Client: A tyrosine stands out on one strand of my target, a PqqD family protein from Spirosomataceae. I have an 86-residue minibinder against that face.

The target sequence is MVNSLAKYRASQCQVSSNLCGSTILLNHRKGTYYELNEVGTTIWERLKTESVTFEELKALILDDYDVDVSVATNDLEKIINELLHEKLLEIA

The starting binder is SNYYEELSPEAKKVLKEMAKADPKEAKKILKEFMKKSEDLLDIAKLLMAFADELAKAGKEESAKEYRDLADEFAIVHEELELRAAQ

Co-folded model of the target and the binder:
Amino acid sequence: MVNSLAKYRASQCQVSSNLCGSTILLNHRKGTYYELNEVGTTIWERLKTESVTFEELKALILDDYDVDVSVATNDLEKIINELLHEKLLEIA
Amino acid sequence: SNYYEELSPEAKKVLKEMAKADPKEAKKILKEFMKKSEDLLDIAKLLMAFADELAKAGKEESAKEYRDLADEFAIVHEELELRAAQ
Repeated sequence: MVNSLAKYRASQCQVSSNLCGSTILLNHRKGTYYELNEVGTTIWERLKTESVTFEELKALILDDYDVDVSVATNDLEKIINELLHEKLLEIA
Repeated sequence: SNYYEELSPEAKKVLKEMAKADPKEAKKILKEFMKKSEDLLDIAKLLMAFADELAKAGKEESAKEYRDLADEFAIVHEELELRAAQ
């Protein structure tokens, strides 16, 4: 469950590389990796440079993609929870 | 150096499958191997070997993408090795 008031940012303990339109994230500390699809890549580019809220990230998706609000919310929740679990994202 | 000779038997098979595939299928094959492998260095060597295949085929931009990713896996592997040694 994501916190609507929290700001998220990319962990300092990761690097990312693009591969065929997607992003591969490597966690330096765990030695693990995670792949982001096109939508995930879009929000990641923002998370690399600043701390942002869930609502700000959702707005980014809705501005860039023609998707239903409920779909964007569910997909974003899943991405955020996975990135937190992998320690690739942290709460600022 | 010859990264192919240093690959695990499974990674050698994966490399051959990737080399026959188009770019999207090659990425899919790689992704399945990476999910199963816990050997970051074997992954790095596979990526470098495939980059060499792409370069031989004149696909330099794709080769660079795979080479850059291989370098990151190698760096992470080295960092984990150094940390474990301390």

Consultant: That is target Y33, which shares the strands with V15, L19, I24 and L26, while H28 and R29 sit in a loop. The binder meets them mainly through helices 2 and 4. All structures and effects here come from computation, with no experiment behind them. Each variant is compared with the baseline, the best design so far.

Client: What does L69→F do in binder helix 4?

Consultant: It gives a predicted loss. Leucine rests against target S17 and I24. The phenylalanine variant has no reliably modelled position, so its contacts are unknown; the ring may be hard to accommodate in this design.

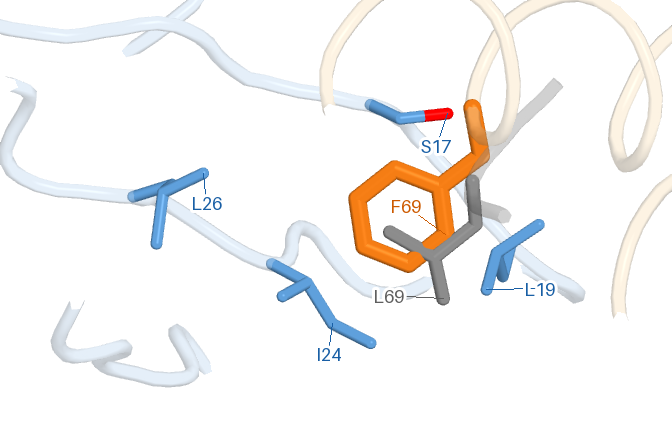
Binder L69→F near target S17, L19, I24 and L26, with the old side chain gray, the new one orange and target residues blue. The close-ups each come from a single predicted structure, whose polar contacts are dashed; the discussion ignores those that don't recur across predictions.

Client: And E72→F with V76→T, along the same helix?

Consultant: The pair is predicted to destabilize the complex. Binder E72 lies against target V15, and V76 against target L26 and H28. The new arrangement is uncertain, so either added bulk at 72 or added polarity at 76 could be responsible.

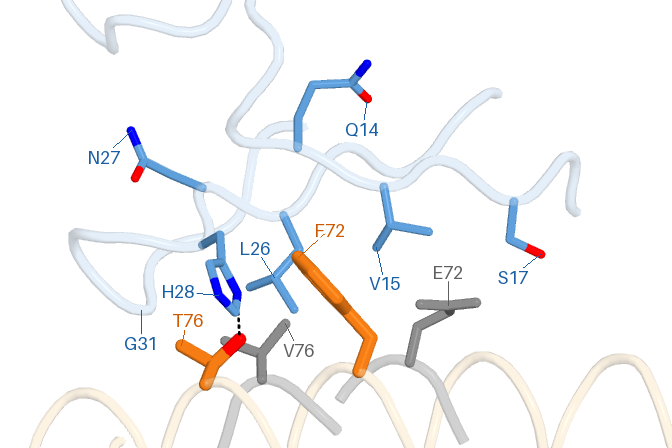
Binder E72→F and V76→T near target V15, L26 and H28.

Client: What about F73→H, also in helix 4?

Consultant: The prediction hardly moves. Phenylalanine covers target L26 and Y33, while the smaller, more polar histidine keeps only L26. Elsewhere, binder K27 picks up target L19, and binder E79 loses its hydrogen bond to target H28.

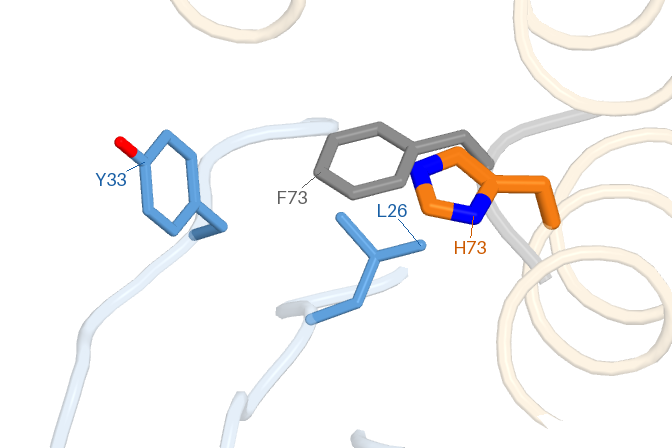
Binder F73→H beside target L26 and Y33.

Client: How do V76→M and L80→I fare together?

Consultant: They make no appreciable predicted difference. Methionine keeps valine's contacts with target L26 and H28 and reaches G31, while binder position 80 stays peripheral. Binder E72 also gains target L26, and binder I75 gains target H28, but the extra packing brings no evident benefit.

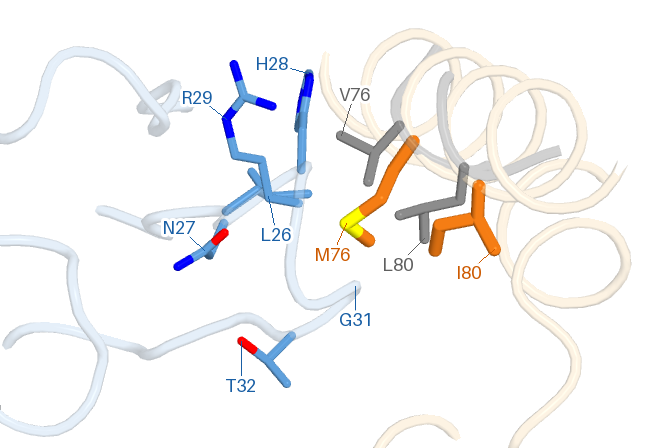
Binder V76→M and L80→I near target L26, H28, R29 and G31.

Client: Over in helix 2, what happens with K35→I?

Consultant: A predicted loss follows. Binder K35 has a hydrogen bond to target Y33 involving the backbone, which isoleucine could in principle preserve. The variant cannot be placed reliably, and the contacts leave the loss unexplained.

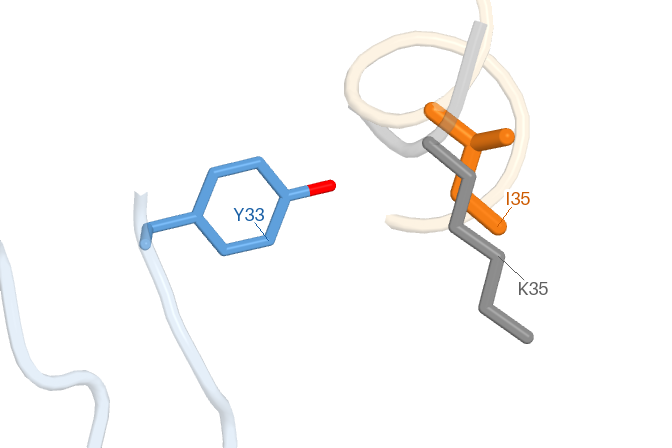
Binder K35→I beside target Y33.

Client: And L30→H in that helix?

Consultant: This change is predicted to destabilize the complex. Leucine only grazes target L19, and the variant's placement is uncertain. A polar ring may disturb the binder's own packing.

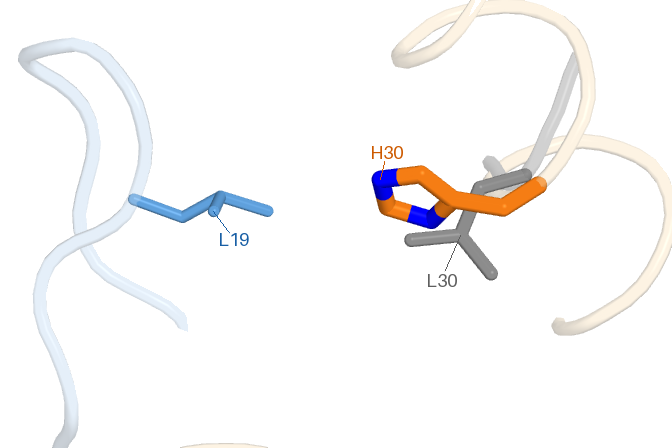
Binder L30→H near target L19.

Client: What if it is L30→F?

Consultant: The predicted result is level with the baseline. Phenylalanine, like leucine, just brushes target L19. Binder K27 gains contact with that residue, and binder E79 loses its bond to target H28. Position 30 seems to need hydrophobic character more than a particular shape.

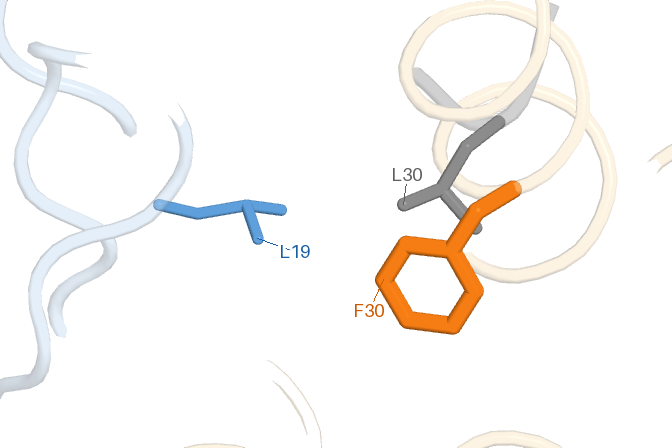
Binder L30→F near target L19.

Client: How about K31→E with S62→D in helix 4?

Consultant: Predicted stability is about the same. Binder K31 forms a salt bridge with target E35; glutamate stays against it, putting negative charges together. Binder position 62 has no lasting target contact either way. The bridge appears dispensable here, perhaps because water screens the charges.

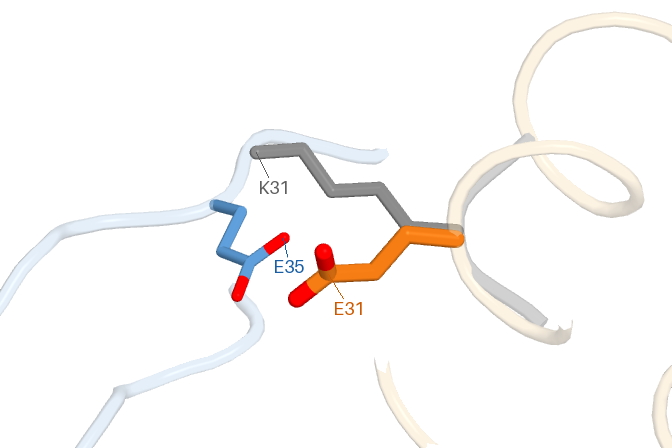
Binder K31→E beside target E35.

Client: What comes of E65→Y with L69→V, both in helix 4?

Consultant: That is a large predicted loss. Binder E65 leans on target L19 and hydrogen bonds to the backbone of C20, while binder L69 covers target S17 and I24. No dependable arrangement emerges. Losing the carboxylate or shortening the leucine could each loosen this end of the helix.

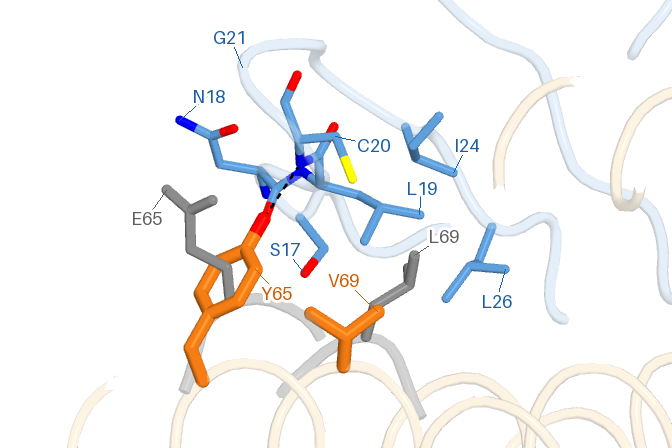
Binder E65→Y and L69→V near target S17, L19, C20 and I24.

Client: And E72→A on its own?

Consultant: It is predicted to stabilize the complex greatly, and becomes the baseline. Alanine keeps glutamate's contact with target V15. Binder L69 gains a backbone hydrogen bond with target S17 and binder K27 meets target L19, though binder E79 loses its bond to target H28. Alanine probably spares the cost of burying a charge against a hydrophobic strand, and may let the helix settle closer.

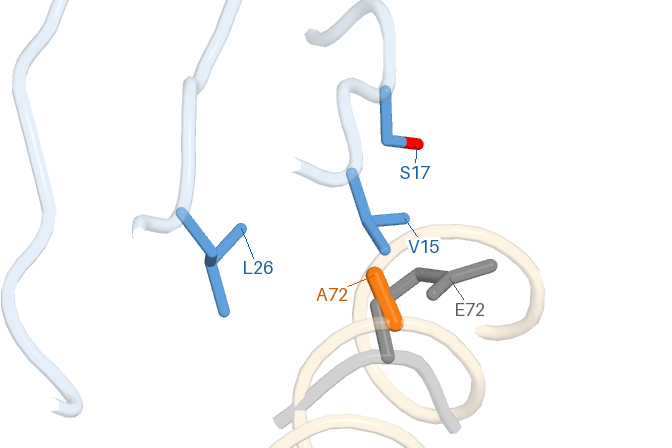
Binder E72→A near target V15, S17 and L26.

Client: With A72 in place, what about D68→T and V76→G in helix 4?

Consultant: The predicted loss is large. Binder D68 scarcely reaches target S17, whereas V76 sits on target L26 and H28. The new contacts cannot be trusted. Glycine removes that packing surface and tends to weaken helices, making it the likelier cause, though neither change is isolated.

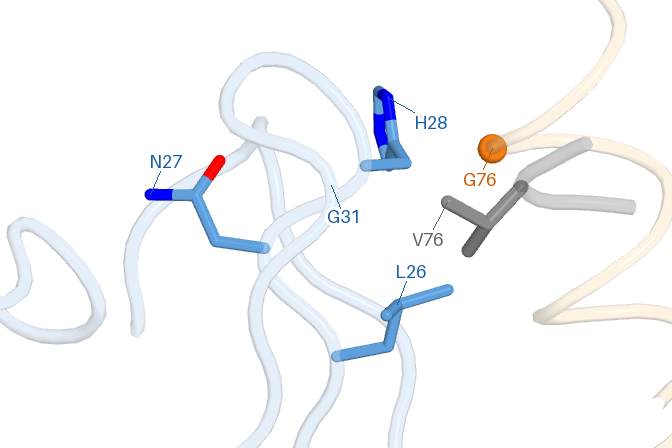
Binder V76→G near target L26, H28 and G31.

Client: And L69→V with R83→A, near that helix's end?

Consultant: Together they are predicted to destabilize the complex. Valine touches target L19 but gives up leucine's packing on S17 and I24, along with the backbone bond to S17. Alanine loses arginine's hold on target R29 and the H28 backbone. Binder K27 also leaves target L19. Both ends of the contact weaken, so either change may matter.

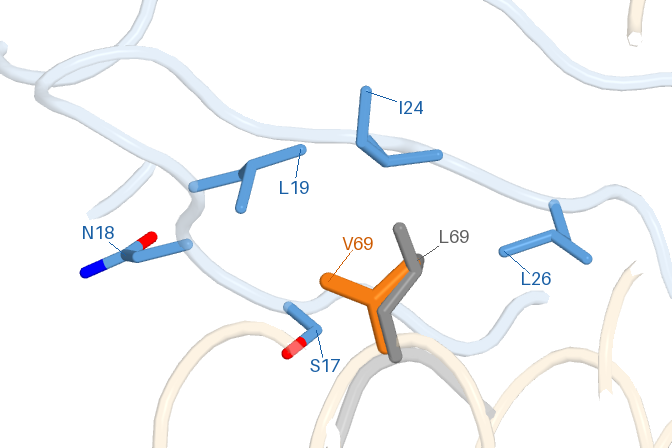
Binder L69→V near target S17, L19 and I24.

Client: What does L40→F in helix 3 do alongside F73→H?

Consultant: This is a predicted gain, and both changes join A72 in the baseline. Binder L40 only skims target G31, but phenylalanine lies against G31 and Y33. Binder F73 by now contacts only target L26; histidine keeps that, adds packing on Y33 and hydrogen bonds to it. Since F73→H alone is neutral in the starting design, the rings may cooperate around the tyrosine, but neither earns sole credit.

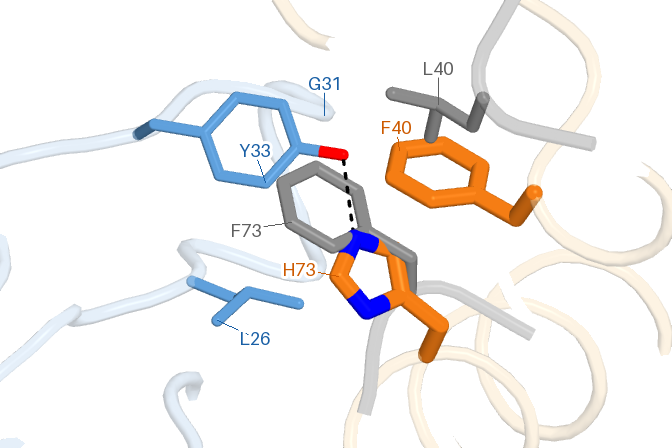
Binder L40→F and F73→H near target L26, G31 and Y33.

Client: How does K31→H fare on that baseline?

Consultant: It is predicted to destabilize the complex severely. Lysine's salt bridge to target E35 gives way to a hydrogen bond and packing on E35 and I24. Those contacts don't explain the loss, and the earlier glutamate variant tolerates losing the bridge. Perhaps a rigid ring fits less well than a flexible chain.

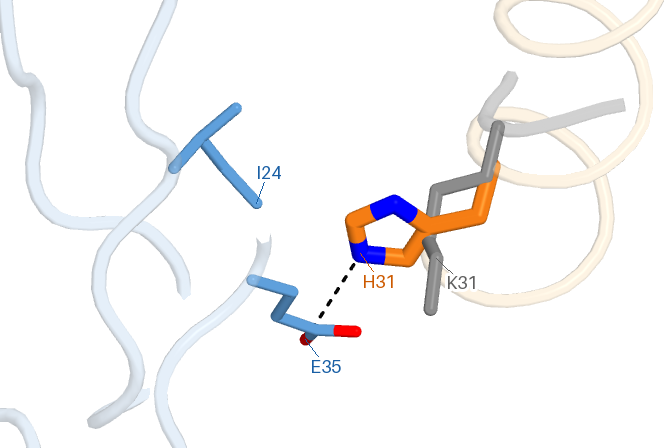
Binder K31→H near target I24 and E35.

Client: What about A63→V with L69→F in helix 4?

Consultant: No real shift is predicted. Binder position 63 stays clear of steady target contact. Phenylalanine keeps target S17 and I24 and adds L19 and L26, but lacks leucine's backbone bond to S17. Its earlier loss evidently depends on the surrounding sequence.

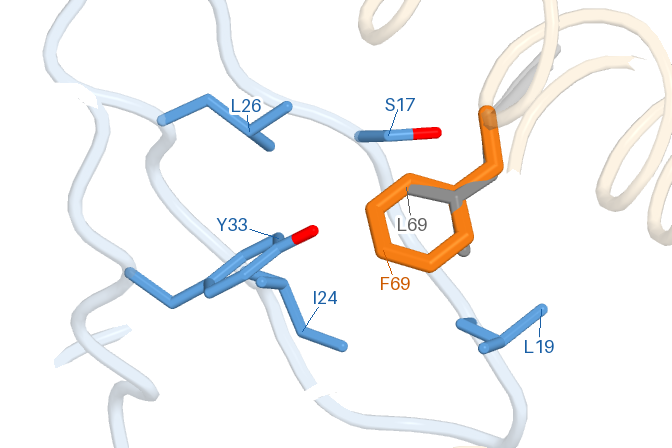
Binder L69→F near target S17, L19, I24 and L26.

Client: And E65→R?

Consultant: A large predicted loss results. Glutamate's contacts with target L19 and the C20 backbone disappear, and arginine engages S17 and N18 instead. Binder K27 trades target C20 for I24 and binder I75 meets target H28, while binder F40 leaves target Y33 and binder L69 loses its bond to target S17. The carboxylate, which can accept a backbone hydrogen bond, probably helps keep the whole binder aligned.

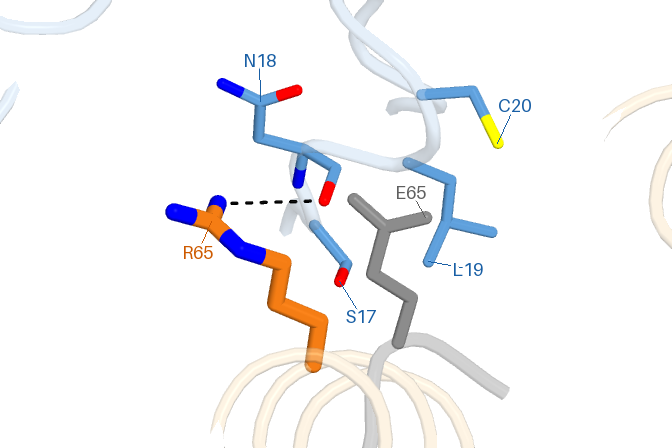
Binder E65→R near target S17, N18, L19 and C20.

Client: Which design comes out best?

Consultant: The one carrying L40→F, E72→A and F73→H, a large predicted gain over the start, with a confidently modelled interface.

Its sequence is SNYYEELSPEAKKVLKEMAKADPKEAKKILKEFMKKSEDFLDIAKLLMAFADELAKAGKEESAKEYRDLADAHAIVHEELELRAAQ

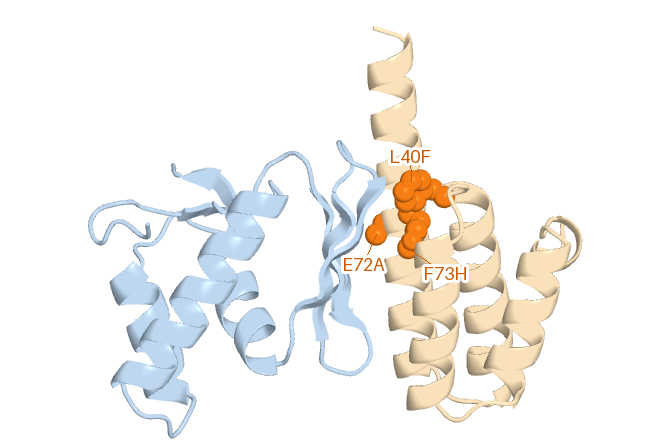
The final complex, with the target pale blue, the binder pale orange and side chains that differ from the start as orange spheres.

Client: So what does this target want from a binder?

Consultant: The predictions favor a close-fitting, largely hydrophobic helix across the strands: binder L69 on target S17 and I24, a small uncharged residue at 72 over target V15 and L26, and valine or perhaps methionine at 76 on target L26 and H28. Around target Y33, they favor binder F40 and H73 together, combining aromatic packing with a hydrogen bond.

At the edge, they favor keeping binder E65 by the target C20 backbone. Binder K27, which reaches target S22 and E35, and binder M34 and Y66, on target Y33 and L19 respectively, also carry the interface, though no variant changes them.

They disfavor histidine at binder 30 or 31, isoleucine at 35 and arginine at 65. Valine at 69 and glycine or threonine at 76 are suspect too, though each appears only in paired changes. Extra bulk that merely touches more of the target brings no dependable predicted gain.